Side-chain substitutions in a nanobody against cytochrome c oxidase assembly factor 4

A tryptophan, the only one in the target sequence, offers its broad indole ring on the largely helical surface considered here. The target is the mitochondrial cytochrome c oxidase assembly factor 4 homolog from a jawed vertebrate, and the binder is a 122-residue nanobody. Every structure and every verdict on binding comes from computation, with nothing measured.

Target sequence: MSTPSPHDRSQRPGADQEEDPVDQMISRTGCGELHYAVQDCMAEHQDWRRCQGQVQTFKDCMATFQKARKEQLMKQANAPPTQSA

Starting nanobody: EVQLVESGGGVVQPGRSLRLSCAASGFYIAFLDMHWVRQAPGKGLEWIGNIDLYGTPTYNPSLKSLVTISRDDSTNTLYLQMNSLRAEDTAIYYCARSVFSEGGDIDYLHSWGKGTLVTVSS

In silico complex, binder last:
Amino acid sequence: MSTPSPHDRSQRPGADQEEDPVDQMISRTGCGELHYAVQDCMAEHQDWRRCQGQVQTFKDCMATFQKARKEQLMKQANAPPTQSA
Amino acid sequence: EVQLVESGGGVVQPGRSLRLSCAASGFYIAFLDMHWVRQAPGKGLEWIGNIDLYGTPTYNPSLKSLVTISRDDSTNTLYLQMNSLRAEDTAIYYCARSVFSEGGDIDYLHSWGKGTLVTVSS
Repeated sequence: MSTPSPHDRSQRPGADQEEDPVDQMISRTGCGELHYAVQDCMAEHQDWRRCQGQVQTFKDCMATFQKARKEQLMKQANAPPTQSA
Repeated sequence: EVQLVESGGGVVQPGRSLRLSCAASGFYIAFLDMHWVRQAPGKGLEWIGNIDLYGTPTYNPSLKSLVTISRDDSTNTLYLQMNSLRAEDTAIYYCARSVFSEGGDIDYLHSWGKGTLVTVSS
């Protein structure tokens, strides 16, 4: 493996070109700073159990986003079919 | 690098039980929703269920009595327990992750594993 091959990266569409779309979606939730806080703690301790506070805060943020997203989709599904009279 | 690797598949007789594993690396499964999906030969993808970031599972109603989803955060591994297997359960079984779930809509699933084949044969 003396040289990395650009050909291999271009032939792996599931590799997502170095950016994980899940990480991008997390950043857009408003929980991105909490996600970074977990990652920083994990880099320091190498044990997420020592990062329980950051993990719990991040999980609560994500759960709040998921609940709000679900409620928004329910409102769209219930939209009136037509407004013309 | 995010990676999901399914294992535990193989040939099993009808009526038997089987537990599949999905080993995750590059992320922590406790932070996201984790899903199981299968594809029978010549068929489309069928969502089996998920487990949310708090560990609460939700199942496809047609499979609810036959499957159990669990996870082990200390080993970063997702599990699918299947009981009373039948020939129609023959499929490739995949795990995947999502930031949120939408009633089993597979369009929200990302980072799919390569799958593990389960063959139920008498």

Numbering is sequential along each chain and follows no antibody scheme. All substitutions are in the binder, whose variable loops are CDR1, CDR2 and CDR3. Each mutant is built on and compared with the running best, initially the starting nanobody.

Following p.Leu53Asp in CDR2 and p.Ser111Arg in CDR3, the nanobody is predicted to bind more weakly. Both add charge, but neither parent nor mutant docks reliably, so the cause is unresolved.

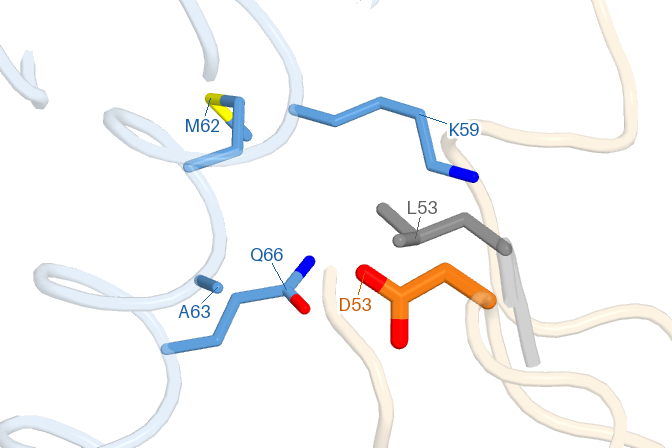
The p.Leu53Asp site, old side chain gray and new orange, with target Lys59, Met62, Ala63 and Gln66 in blue. The close-ups each come from a single predicted structure, whose polar contacts are dashed; a bond that most other predictions lack is treated as absent in the text.

In predicted binding, the CDR3 mutant p.Val99Trp is impaired. An indole may be too bulky to replace a small branched side chain, though there is no dependable geometry to confirm this.

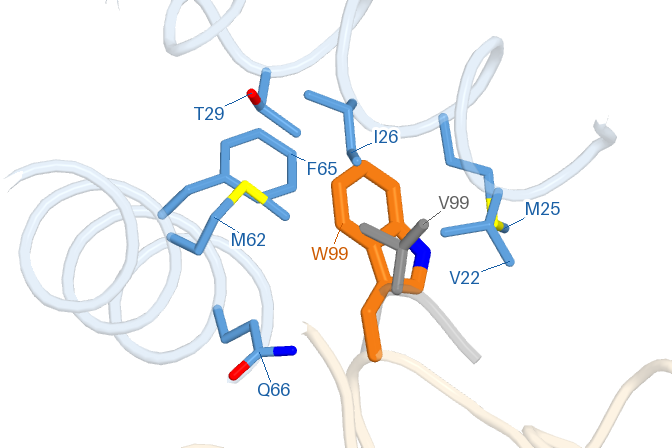
The p.Val99Trp site with target residues including Met25, Thr29 and Met62.

The computed consequence of p.Tyr108Asp in CDR3 is roughly preserved binding. The aspartate finds no lasting partner on the target, and the tyrosine stays.

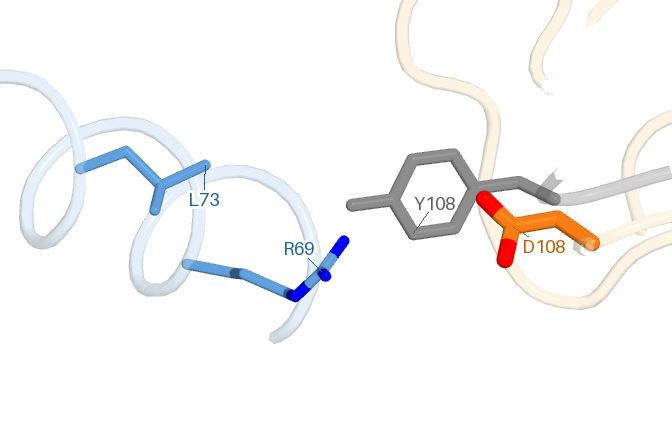
The p.Tyr108Asp site with target Arg69 and Leu73.

If the binder takes on p.Asp33Thr in CDR1 and p.Leu53Ile in CDR2, its engagement is expected to stay about the same. Removing a charge and shifting a branch point leave the docking uncertain, and neither is kept.

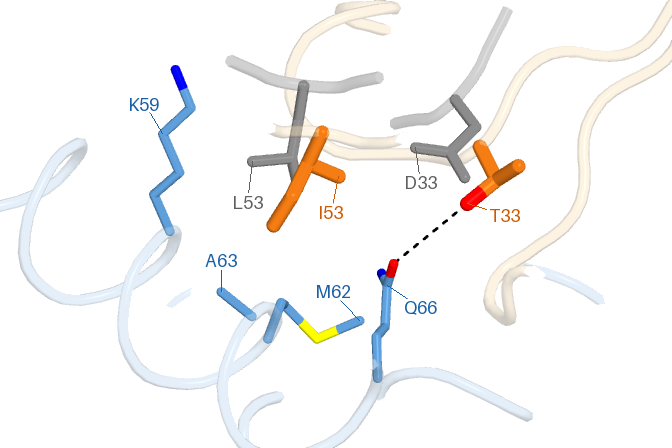
The p.Leu53Ile and p.Asp33Thr sites with target Lys59, Met62 and Gln66.

With p.Ala30Gln in CDR1, predicted affinity stays near that of the running best. The longer, polar side chain does not settle the complex, so alanine remains.

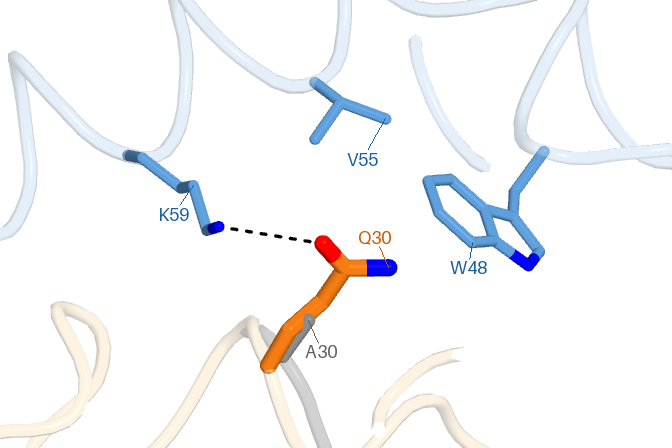
The p.Ala30Gln site with target Trp48, Val55 and Lys59.

Following p.Phe100Trp in CDR3, modelled binding is about as strong as before. The binder's placement is still unclear with the larger ring, which is not adopted.

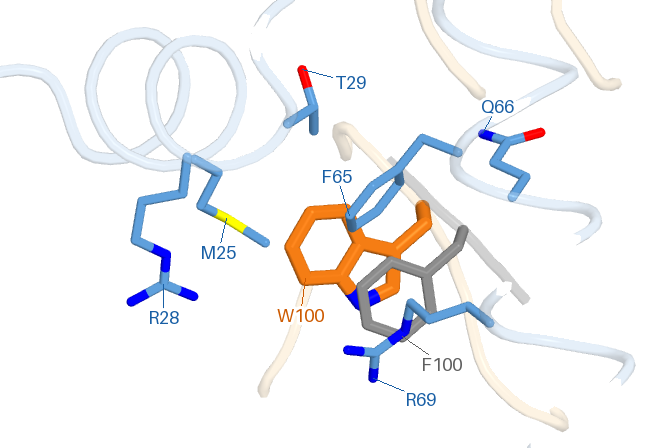
The p.Phe100Trp site with target residues including Phe65, Gln66 and Arg69.

In computed binding, the CDR3 mutant carrying p.Arg97Tyr and p.Val99Tyr is impaired. Two new rings could crowd the loop, but no trustworthy contacts show this, and neither can be blamed alone.

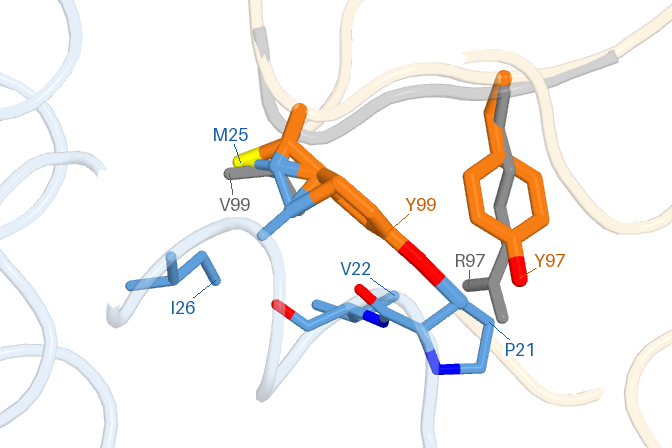
The p.Arg97Tyr and p.Val99Tyr sites, old binder overlaid on the new pose, with target Pro21, Val22, Met25 and Ile26.

The predicted consequence of p.Arg97Ile is greatly strengthened binding. The previously ill-defined complex now has a clear arrangement, with binder Ile97 resting against target Met25. A compact hydrocarbon plausibly suits that nonpolar methionine better than a long, charged arginine does. This mutant becomes the running best.

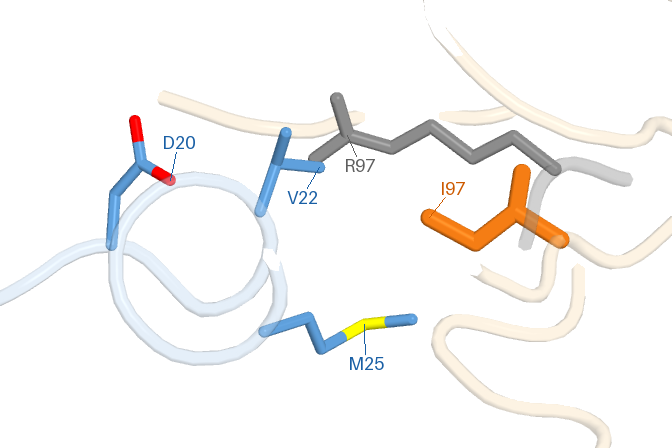
The p.Arg97Ile site with target Asp20, Val22 and Met25.

If the binder takes on p.Val99Ala, its engagement is expected to be impaired. Valine nestles among target Met25, Thr29 and Met62, whereas alanine reaches only Met25. The backbone hydrogen bond to target Gln66 survives, and binder Leu32 gains contact with target Ile26, but the missing methyl groups probably leave the space underfilled.

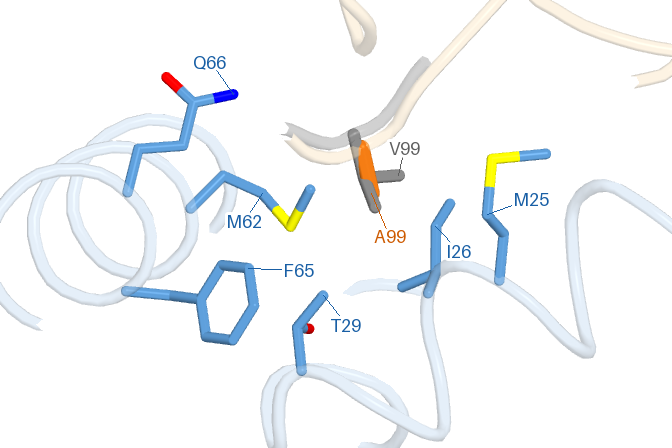
The p.Val99Ala site with target residues including Met25, Thr29 and Met62.

With p.Val99Leu, predicted affinity falls below the running best. Leucine keeps target Met25, Thr29 and the backbone bond to Gln66, but trades Met62 for Phe65. Since smaller and larger replacements both lose ground, shape seems to matter beyond hydrophobicity, and valine stays.

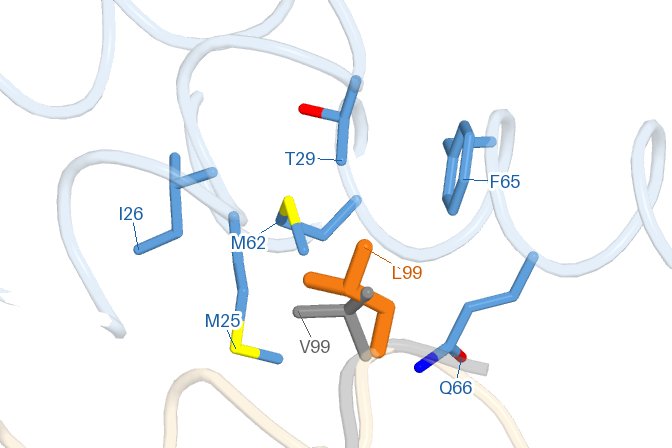
The p.Val99Leu site with target residues including Met62, Phe65 and Gln66.

Following p.Gly26His in CDR1, the nanobody is predicted to bind far more weakly. Either residue only grazes target Asp20. Elsewhere, binder Val2 loses target Pro21, while binder Leu32 and Asp73 pick up target Ile26 and Trp48, respectively. These contacts hardly explain so large a drop. Glycine may allow a backbone conformation that histidine resists.

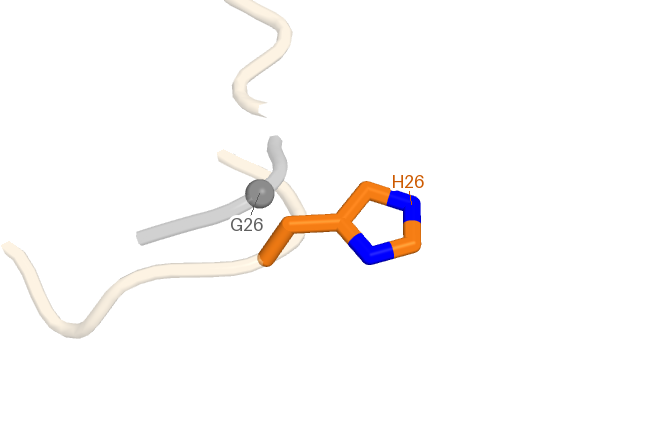
The p.Gly26His site, with no target residue near enough to draw.

In modelled binding, the p.Leu53Ser mutant is severely impaired. Leucine lies against target Lys59 and Met62, and with serine the binder can no longer be placed reliably. Lysine has a hydrocarbon stem beneath its charge, so both neighbours offer nonpolar surface that a small hydroxyl-bearing residue probably cannot cover.

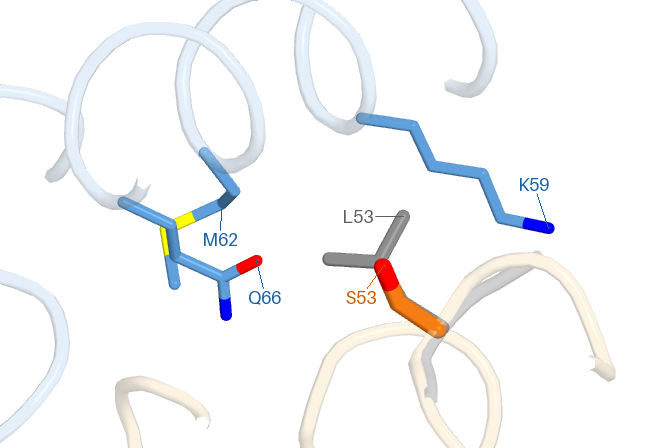
The p.Leu53Ser mutant overlaid on the earlier pose, with target Lys59, Met62 and Gln66.

The computed consequence of p.Leu32Tyr in CDR1 together with p.Val99Tyr is greatly weakened binding. Beforehand, binder Leu32 touches target Val22 and binder Val99 sits against the methionines. Afterwards, no convincing arrangement emerges. Excess bulk is a reasonable guess, although the two effects cannot be separated.

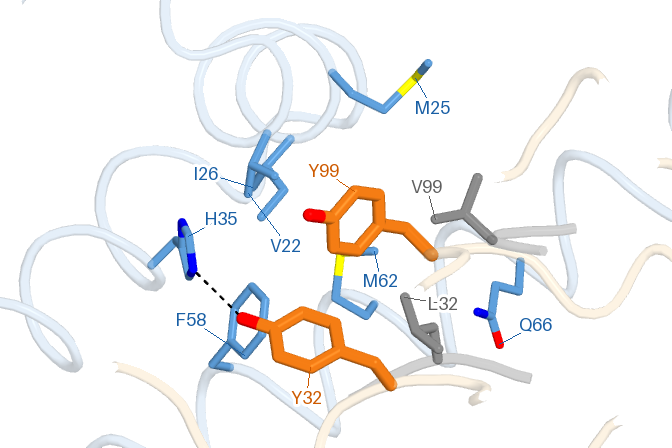
The p.Leu32Tyr and p.Val99Tyr sites with target residues including Val22, Met25 and Met62.

If the binder takes on p.Phe31Val in CDR1, its engagement is expected to weaken. The phenyl ring spans target His35, Val38, Val55 and Phe58, of which valine retains only Phe58. Binder Tyr28 gains target Trp48 and Val55, and binder Leu32 gains target Ile26, while binder Val2 loses target Pro21. Valine appears too short for this hydrophobic patch, even with its neighbours' help.

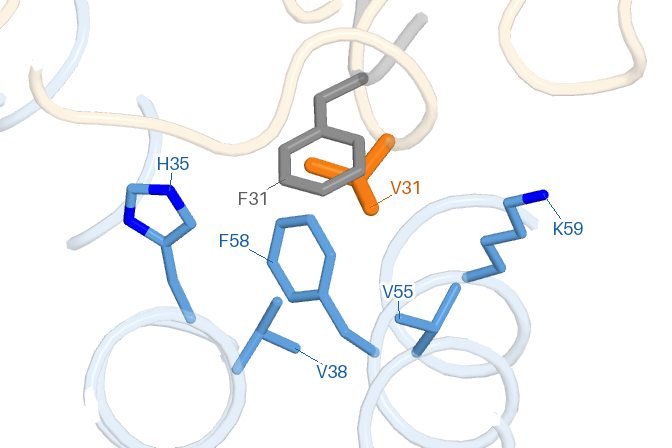
The p.Phe31Val site with target residues including His35, Val38, Val55 and Phe58.

With p.Asp33Ser, predicted affinity drops far below the running best. Aspartate hydrogen-bonds to target Gln66, which the shorter serine scarcely reaches. Binder Phe100 also leaves target Gln66, Lys70 and Leu73 for Phe65, suggesting a wider rearrangement. A new salt bridge from binder Glu102 to target Arg69 and contact between binder Leu32 and target Ile26 evidently do not compensate.

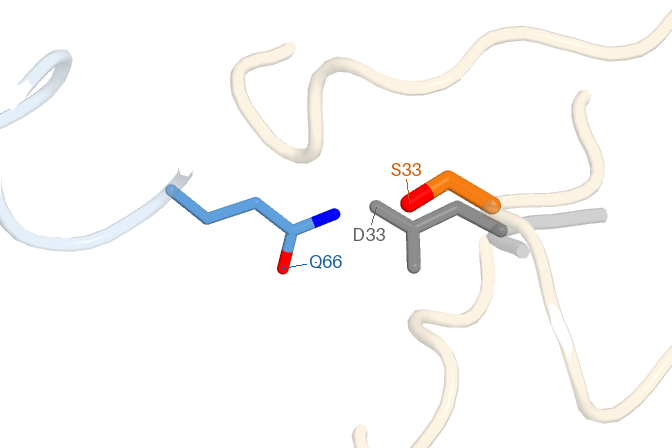
The p.Asp33Ser site with target Gln66.

Following p.Tyr54Phe in CDR2, the nanobody is predicted to bind more strongly. Removing the hydroxyl gives up a hydrogen bond to target Asp60, but the ring keeps target Ala63 and now also lies along Lys59. Binder Val2 meanwhile loses target Asp20. A surface hydrogen bond competes with water and can be worth little, so better nonpolar packing may outweigh it. The substitution joins p.Arg97Ile in the running best.

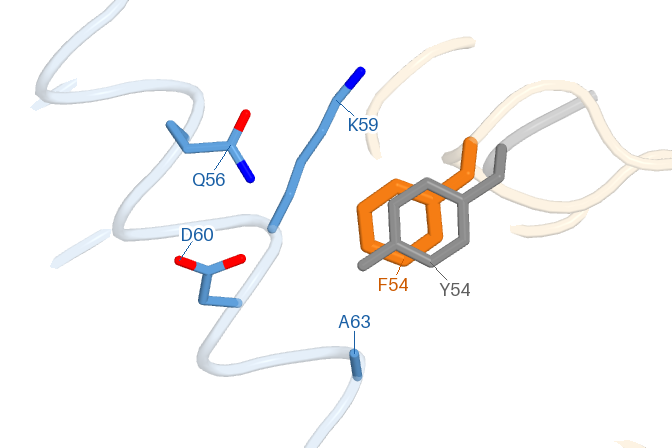
The p.Tyr54Phe site with target Gln56, Lys59, Asp60 and Ala63.

In computed binding, the CDR3 mutant p.Ser98Met is severely impaired. Serine only brushes target Met25, yet methionine leaves the docking uncertain. Direct contacts explain little here, but a long side chain between binder Ile97 and Val99 might disturb how both sit.

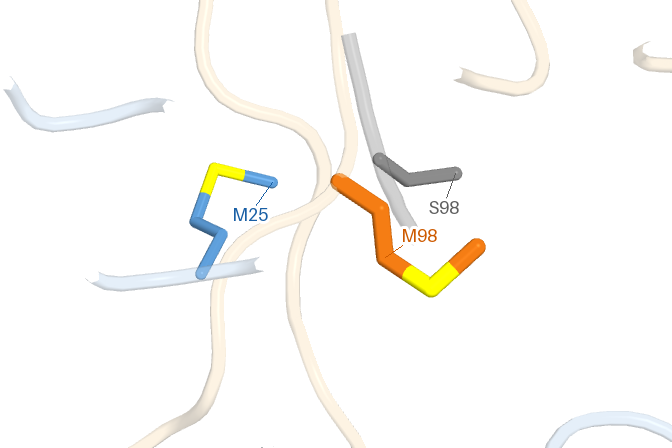
The p.Ser98Met mutant overlaid on the earlier pose, with target Met25.

The predicted consequence of p.Phe31Leu in CDR1 with p.Glu102Asp in CDR3 is strengthened binding. Leucine keeps the ring's contacts with target Val38, Val55 and Phe58 and adds Trp48, which binder Ala30 now touches too. Glutamate's packing and salt bridge with target Lys70 disappear, leaving aspartate just skimming target Leu73. Binder Asp33 also loses its hydrogen bond to target Gln66, so that bond alone is unlikely to explain the p.Asp33Ser result. Packing around the tryptophan may outweigh these losses, but neither substitution is tested alone. Both are kept.

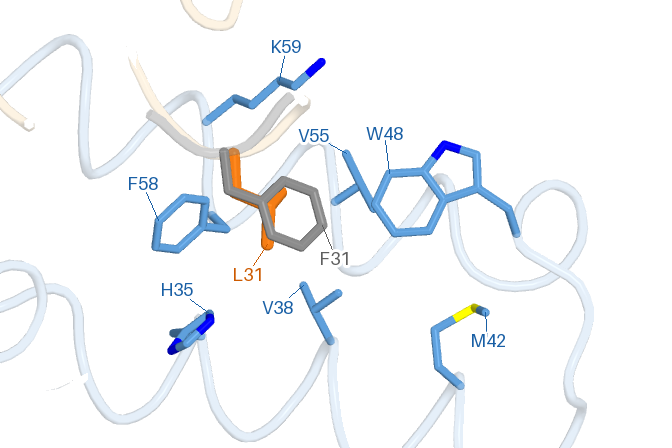
The p.Phe31Leu site with target residues including Val38, Trp48, Val55 and Phe58.

The best design overall carries p.Phe31Leu, p.Tyr54Phe, p.Arg97Ile and p.Glu102Asp. Its interface is modelled with confidence, and its predicted binding is far stronger than that of the starting nanobody.

Final sequence: EVQLVESGGGVVQPGRSLRLSCAASGFYIALLDMHWVRQAPGKGLEWIGNIDLFGTPTYNPSLKSLVTISRDDSTNTLYLQMNSLRAEDTAIYYCAISVFSDGGDIDYLHSWGKGTLVTVSS

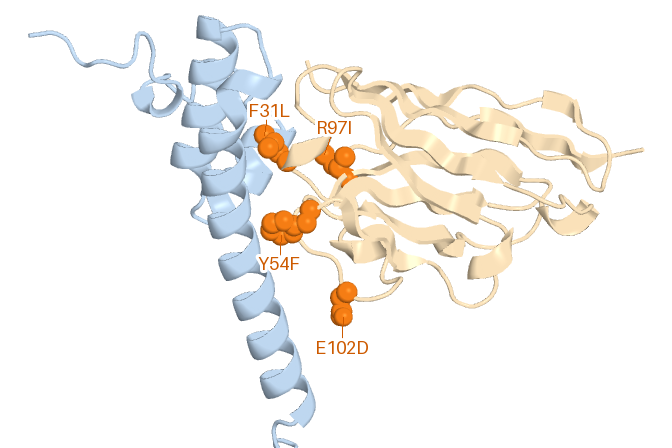
The whole final complex, target pale blue and binder pale orange, with side chains that differ from the start as orange spheres.

The predictions favor a binder that covers this target's helices with well-fitted nonpolar side chains. In CDR3, that means isoleucine at 97 against target Met25, and valine at 99 among target Met25, Ile26, Thr29 and Met62, with its backbone bonded to Gln66. Binder Phe100 extends the interface to target Arg69, Lys70 and Leu73. In CDR2, leucine at 53 and phenylalanine at 54 suit the surface formed by target Lys59, Met62 and Ala63. In CDR1, position 31 calls for a hydrophobic residue longer than valine. Leucine, modelled alongside Asp102, reaches target Val38, Trp48, Val55 and Phe58, while binder Tyr28 and Ala30 also meet the tryptophan and Leu32 covers target Val22 and Ile26.

The predictions also favor keeping binder Gly26, Asp33 and Ser98, whose importance exceeds what their contacts suggest. They argue against arginine at 97, a small polar residue at 53, and either shrinking or enlarging the valine at 99.